The starting design is a nanobody that sits against its target, a DUF424 family protein from Methanogenium, using all three CDR loops.

Target sequence: MYMKIHRYSGVGHIVAVCDTELLNTTLTDEDLTIHVNEGFYGTTQCTDDEVKDAIMHASNCNLIGKKAIRIAIECGILDKNGYMMIGDVPHAQIYRT

Starting nanobody: QVQLQESGGGLVQAGGSLRLSCAASGRGFEYFAFGWFRQAPGKEREFVAAIFPGGTPIYDADSVKGRFAISRDNAKNTVYLQMNSLKPEDTAVYYCAAKFRPFGLSDEDKYDYWGQGTQVTVSS

Co-folded model of the target and the binder:
């Protein structure tokens, strides 16, 4: 999985995670077109354990892909129904503040 | 397609207040970040304020200096800009914009969807 940590003054940090195959792809649904941008999700591959550690300590998470969503549900930070579909791709944003 | 429509602009005297509204259509409103930008005649469009999907605001400190408040109502699919202590230099067309990725919120080039704008005119 790709992961990037974004830090904003006064906001805390956002952990952005995408499944490896999704980076730089465009996801299209009936009313949405989403580009999985490497500037946001990063180009650094991380292990499952590195992703788990990062999302458990983050103020906010942005997750896209079946593997990223499954890990978040397993960690208990995302409800099993707490994601939306963009075509066949699950997506979730988590805000703890 | 996500569509944005601004309202609430008009003529107001200096020191007055206006509340702008941005009605959004399409699904996934709660996942979008929203921004307000403005363009005065003969000037480049400039950042005013933005709001994260989780409701955290960001402001351009120099232009608004605690006078403006951005908010969102996910039940109504609407974003607001409360403008207080208005000055003649706040005169501009105000644009609502939306993006699905919550980064680069002060950068107009990073926004995916735009409204047509609403005129705000502040008289001295």
């Amino acid at each position: 999985m790709y992961m990037k940590i974004h830090r904003y003054s006064g906001v805390g940090h956002i952990v952005a995670v995408c499944d490896t195959e999704l980076l730089n792809t465009t996801l299209t649904d009936e009313d949405l077109t989403i580009h999985v941008n490497e500037g946001f999700y990063g180009t650094t591959q991380c292990t499952d354990d590195e992703v788990k550690d990062a999302i458990m300590h983050a103020s906010n998470c942005n997750l896209i892909g079946k593997k990223a969503i499954r890990i978040a549900i397993e960690c208990g930070i995302l409800d099993k129904n707490g994601y939306m579909m963009i075509g066949d791709v699950p997506h979730a944003q988590i805000y703890r503040t | 397609q996500v569509q944005l429509q601004e309202s609430g602009g008009g003529l107001v005297q200096a020191g007055g207040s206006l509340r702008l509204s941005c009605a959004a259509s399409g699904r996934g409103f709660e996942y979008f970040a929203f921004g307000w930008f403005r363009q005065a005649p003969g000037k480049e469009r400039e950042f005013v304020a933005a709001i994260f999907p989780g409701g955290t605001p960001i402001y351009d400190a120099d232009s608004v200096k605690g006078r403006f408040a951005i908010s969102r109502d996910n039940a109504k699919n609407t974003v607001y800009l409360q403008m207080n202590s208005l000055k003649p230099e706040d005169t501009a067309v105000y644009y609502c914009a939306a993006k699905f990725r919550p980064f680069g919120l002060s950068d107009e080039d990073k926004y995916d969807y735009w409204g047509q704008g609403t005129q705000v005119t502040v008289s001295s």

Numbering is sequential along each chain and follows no antibody scheme. In CDR1, R27 pairs with the target's acidic D29 and D31, while Y31 lies against the target's M84 and Q93. CDR2 meets the target's Y8, V11, I14 and Y95, and CDR3 stretches from the target's I86 and I34 to a helix bearing G39 and F40. All structures and binding outcomes here come from computation, and none has been measured.

The first candidate makes the change F103→Y in CDR3, where the phenylalanine rests on the target's G39 and F40. Predicted affinity is about the same, so the starting design remains the running best. The tyrosine stays against F40 and hydrogen-bonds to the target's N37, with no evident net benefit.

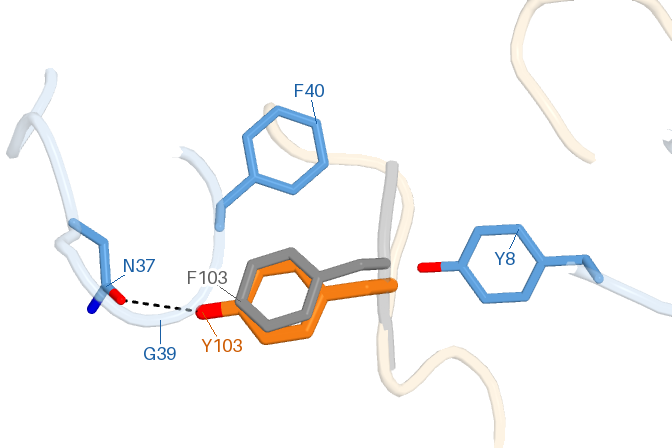
F103→Y near the target's N37, G39 and F40, with the old side chain gray, the new one orange and target residues blue. The close-ups each come from a single predicted structure, whose polar contacts are dashed; some don't hold up in repeat predictions, and the text doesn't count them.

G54→N adds a side chain in CDR2, where the glycine only grazes the target's Y95. This candidate is predicted to bind more weakly and is set aside. The model cannot place it reliably on the target, so no contacts are available to explain the result.

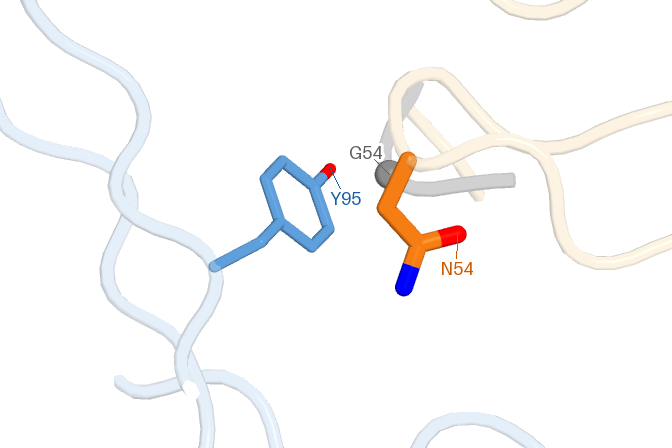
G54→N beside the target's Y95.

R27→Q removes the CDR1 charge that forms salt bridges with the target's D29 and D31, along with a side chain that hydrogen-bonds to the backbone of the target's M85. The change is expected to reduce affinity. Its pose is uncertain, but a neutral amide is plausibly a poor substitute for a cation beside this acidic patch.

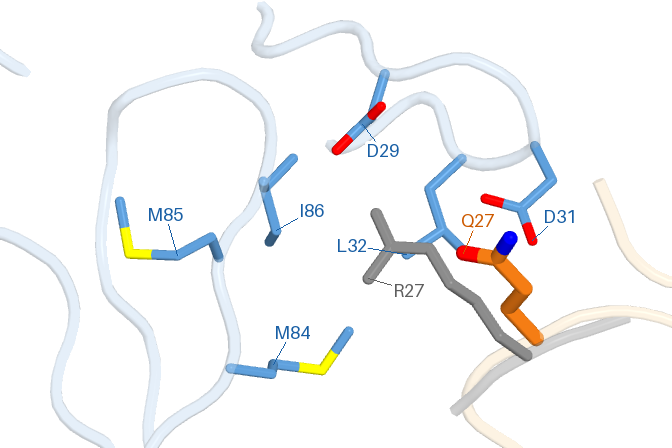
R27→Q laid onto the earlier design's pose, near the target's D29, D31 and M85.

The next candidate combines K99→I/R101→F/F103→Y in CDR3. K99 has no lasting contact with the target, R101 touches the target's N37, and F103 lies on the target's G39 and F40. The candidate is predicted to bind far more tightly and becomes the running best, carrying all three changes forward.

F101 settles among the target's I34, H35, F40, Y41 and I64, and Y103 adds the target's H6 to its neighbors. I99 still makes no regular contact, and R27 loses a backbone hydrogen bond to the target's D31. Burying a ring in a largely hydrophobic hollow is an attractive explanation, but this candidate cannot apportion credit among the changes.

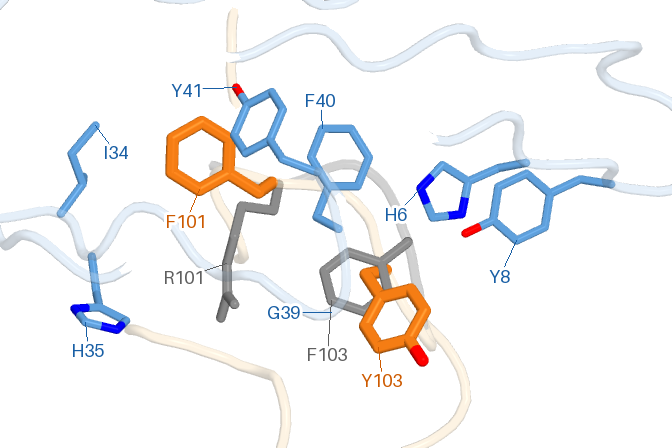
R101→F/F103→Y with the target's H6, I34, H35, F40 and Y41.

Y31→F takes the hydroxyl from a CDR1 residue that touches the target's M84 and Q93 and makes a backbone hydrogen bond to Q93. Predicted affinity is essentially unchanged, and Y31 stays. Phenylalanine reproduces these contacts, suggesting that the hydroxyl contributes little.

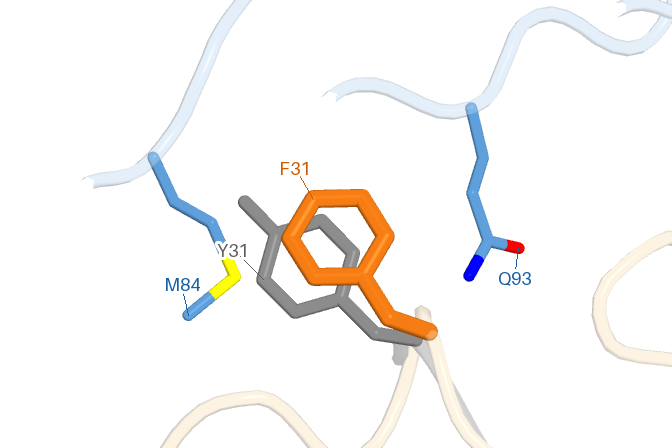
Y31→F against the target's M84 and Q93.

F100→Q puts a polar side chain in CDR3 where a ring nestles against the target's I34, I86 and H91. The candidate is less likely to bind, by the model. Glutamine keeps I34 and hydrogen-bonds to the backbone of the target's T33, but loses I86 and H91, while R27 loses its salt bridge to the target's D31. The new bond apparently cannot repay the lost packing.

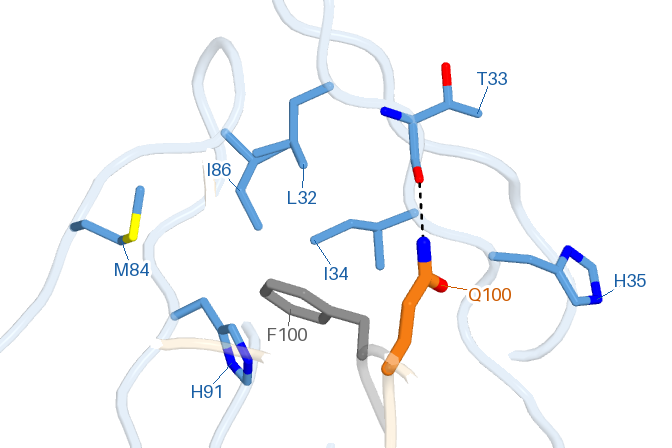
F100→Q among the target's T33, I34, I86 and H91.

R27→K exchanges one cation for another at the position that pairs with the target's D29 and D31 and bonds to the target's M85 backbone. The two designs are predicted to bind about equally, and arginine is retained. Lysine holds D29 and M85 but lets go of D31. Taken with the glutamine result, this suggests that positive charge matters more than the exact group carrying it.

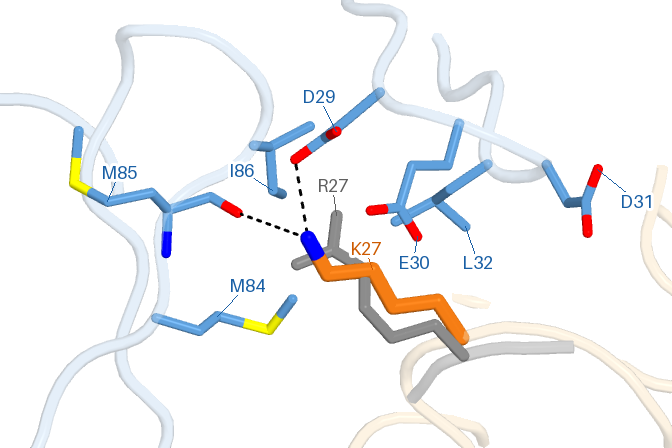
R27→K with the target's D29, D31 and M85.

G54→N is now made on the design with the altered CDR3, where the glycine again just brushes the target's Y95. This time predicted affinity is higher, and N54 joins the running best. The asparagine lies against Y95, extending the CDR2 contact surface. Since the same change fared differently in the starting design, its value seems to depend on the rest of the interface, perhaps on a firmly seated CDR3.

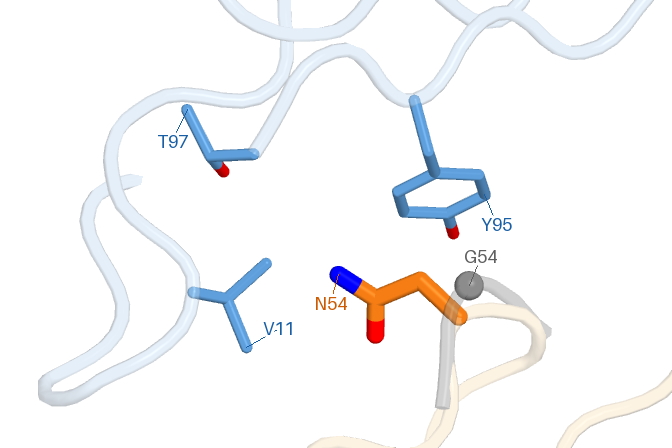
G54→N near the target's V11, Y95 and T97.

T56→G deletes a CDR2 side chain that leans on the target's G10 and V11. The change is expected to reduce affinity and is dropped. Glycine makes no persistent contact, although the binder's P57 now reaches V11, and the binder's Q1 trades a hydrogen bond with the target's T33 for one with the target's D31. Lost packing and a more flexible loop may both contribute.

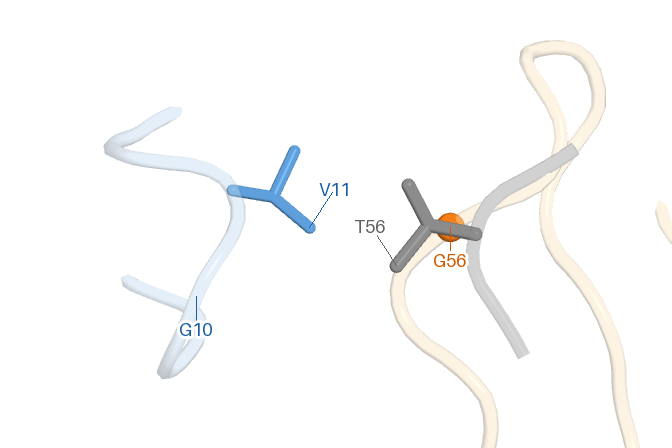
T56→G beside the target's G10 and V11.

G28→W places the largest side chain at a CDR1 position that has no regular contact with the target. Predicted affinity is far higher, and the running best now includes W28. The indole lies against the target's D29, L32 and M84, and the residue hydrogen-bonds to the target's D31.

The surroundings adjust as well. The binder's V2 touches D31 and forms a backbone-to-backbone hydrogen bond with it, while R27 gives up the target's M85 and meets the target's E30. Tryptophan probably suits this site because it can cover hydrophobic surface and still offer a hydrogen bond at the acidic rim.

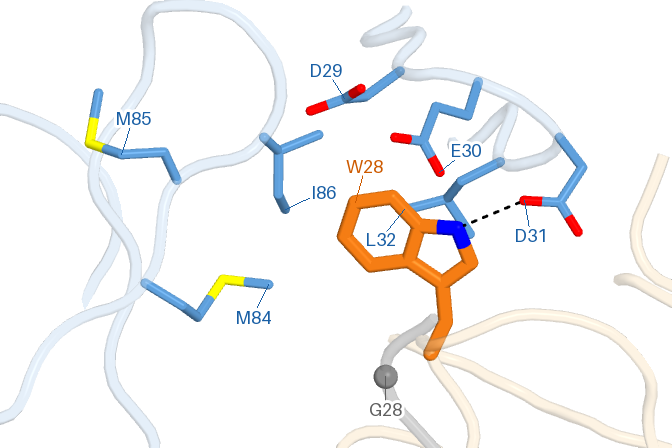
G28→W among the target's D29, D31, L32 and M84.

W28→H substitutes a smaller, more polar ring for the indole spanning the target's D29, D31, L32 and M84. This candidate is predicted to bind more weakly. Histidine keeps L32 and M84 but loses D29 and the bond to D31. The binder's V2 also releases D31, and R27 swaps its salt bridge from D29 to D31. The smaller ring seems unable to span the site.

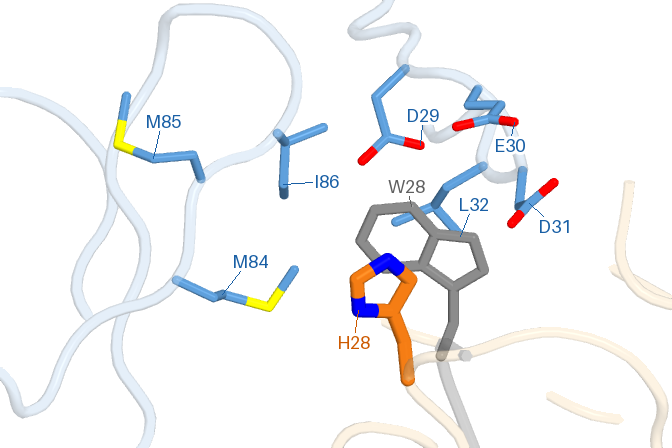
W28→H with the target's D29, D31, L32 and M84.

I58→H alters a CDR2 residue that makes only glancing contact with the target's Y8. Predicted affinity hardly moves, so I58 remains. Histidine hydrogen-bonds to the target's S9, and the binder's L105 comes against Y8. A bond at the edge of an interface competes with water, which may be why it adds so little.

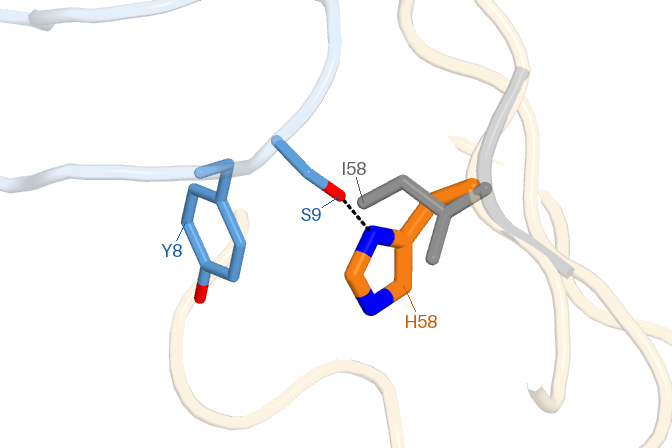
I58→H near the target's Y8 and S9.

F100→L offers an aliphatic side chain in place of the ring, which now touches the target's L32, I34, I86 and H91. Predicted affinity is lower. Leucine retains only I34, although the binder's F101 picks up H91 and its Y113 picks up L32. With glutamine also falling short, the site appears to need the size and shape of the ring as well as its hydrophobicity.

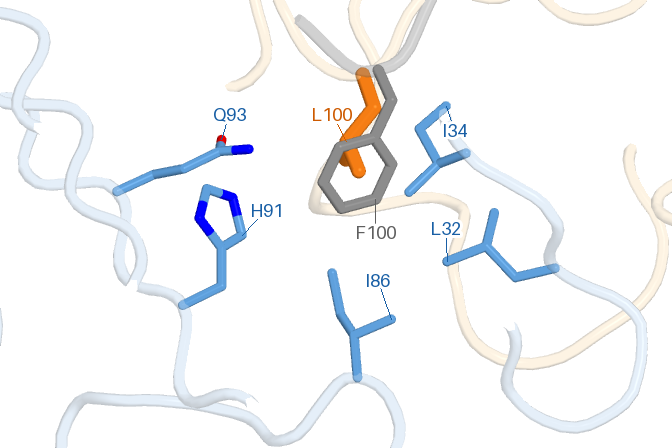
F100→L among the target's L32, I34, I86 and H91.

P53→Y replaces the CDR2 proline that rests against the target's Y95. By the model, the candidate is less likely to bind. Tyrosine keeps Y95 and adds the target's Q93, while the binder's T56 slips off the target's G10. The contacts give no clear explanation, though proline may help hold the loop in shape.

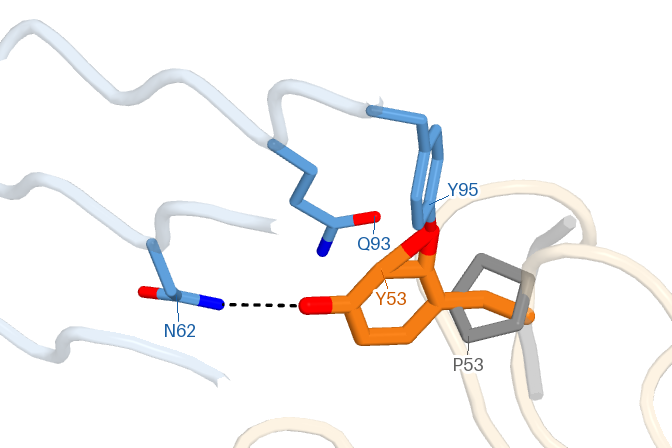
P53→Y beside the target's N62, Q93 and Y95.

W28→V sets a short, branched side chain where the indole covers the target's D29, L32 and M84 and bonds to the target's D31. It is predicted to bind far more weakly. Valine reaches only L32 and M84, and the binder's V2, R27 and F100 lose touch with the target's D31, E30 and L32, respectively. The order of tryptophan, histidine and valine suggests that a broad ring both fills the site and supports neighboring contacts.

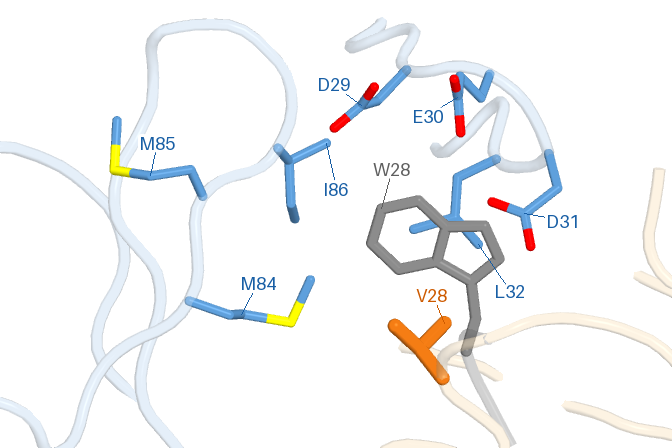
W28→V with the target's D29, E30, D31, L32 and M84.

F52→I removes the CDR2 ring that lies across the target's Y8, V11 and I14. This change is expected to reduce affinity. Isoleucine touches only V11, and the binder's T56 loses the target's G10, though the binder's I58 and L105 close in on Y8. A branched side chain may fit this surface less well than a flat one.

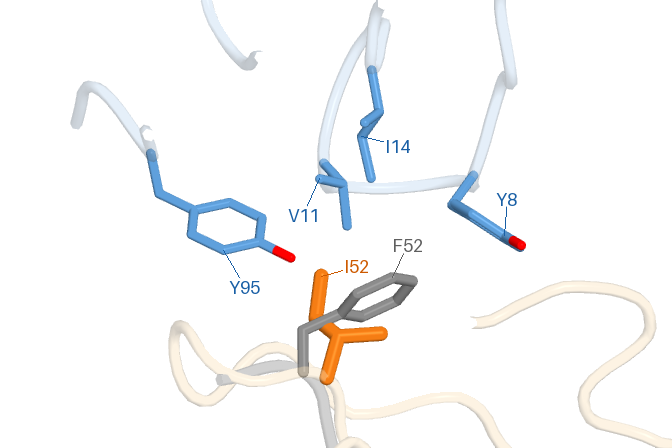
F52→I near the target's Y8, V11 and I14.

F52→Y adds a hydroxyl to the same ring, the partner of the target's Y8, V11 and I14. Predicted affinity is about level, and F52 is kept. Like isoleucine, tyrosine retains only V11, and the binder's P102 loses a backbone hydrogen bond to Y8. Lost contacts therefore do not explain why the two substitutions differ, but the outcomes are consistent with a preference for an aromatic ring.

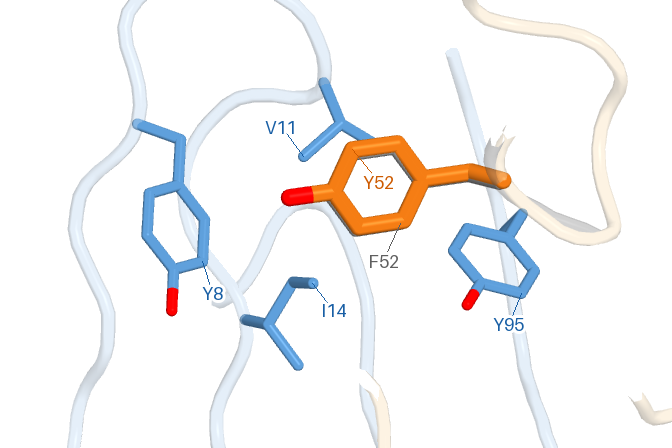
F52→Y near the target's Y8, V11 and I14.

Y31→I exchanges an aromatic side chain for an aliphatic one against the target's M84 and Q93. The candidate is predicted to bind more weakly. Both contacts survive, as does the backbone hydrogen bond to Q93, though the binder's Q1 loses its bond to the target's T33. The local contacts do not account for the drop, but phenylalanine's tolerance here suggests that a ring covers the surface better.

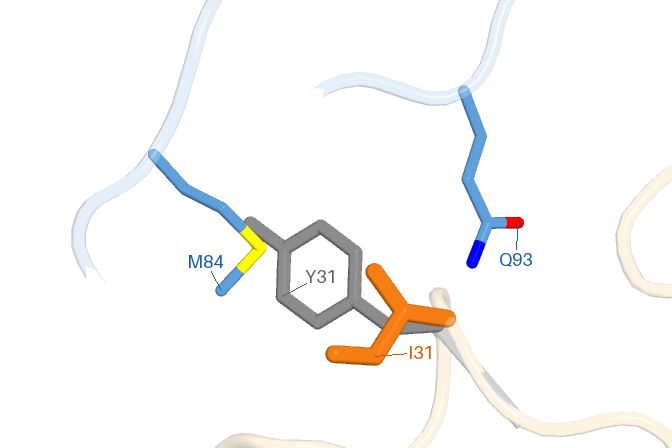
Y31→I against the target's M84 and Q93.

F101→L shrinks the CDR3 residue enclosed by the target's I34, H35, V36, F40, Y41 and I64. Predicted affinity is lower. Leucine touches only F40 and Y41, probably leaving the hollow partly empty. This supports a real role for F101, without showing how much of the earlier combined gain it supplied.

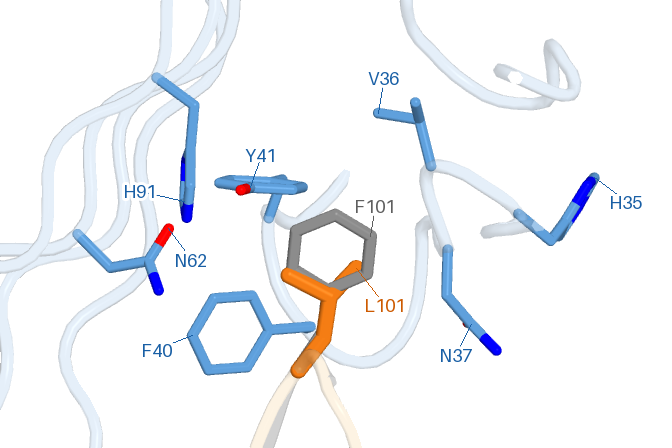
F101→L with the target's H35, V36, F40 and Y41.

The best design overall carries G28→W/G54→N/K99→I/R101→F/F103→Y. It is predicted to bind far more tightly than the starting design, and the model is confident of its interface.

Final nanobody: QVQLQESGGGLVQAGGSLRLSCAASGRWFEYFAFGWFRQAPGKEREFVAAIFPNGTPIYDADSVKGRFAISRDNAKNTVYLQMNSLKPEDTAVYYCAAIFFPYGLSDEDKYDYWGQGTQVTVSS

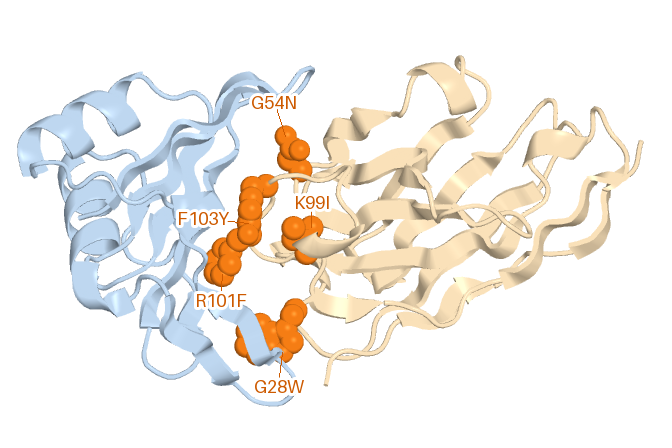
The final complex, with the target pale blue, the binder pale orange and side chains that differ from the start as orange spheres.

For this target, the predictions favor large rings on its hydrophobic patches. Binder position 28 does best with tryptophan, bridging the target's L32 and M84 to the acidic edge at D29 and D31. Phenylalanine is favored at 100, against the target's I34, I86 and H91, and at 101, in the hollow lined by the target's I34, F40, Y41 and I64. Binder positions 31, 52 and 103 accept either phenylalanine or tyrosine.

Around these rings, the predictions favor a positive charge at binder position 27, facing the target's D29, and retention of P53 and T56 in CDR2. N54 is favored beside the target's Y95, but only in designs with the altered CDR3. They argue against smaller side chains at 28, 100 and 101, isoleucine at 31 or 52, and glutamine at 27. New hydrogen bonds alone bring no predicted gain at 58 or 103, and at 100 one does not make up for the loss of the ring.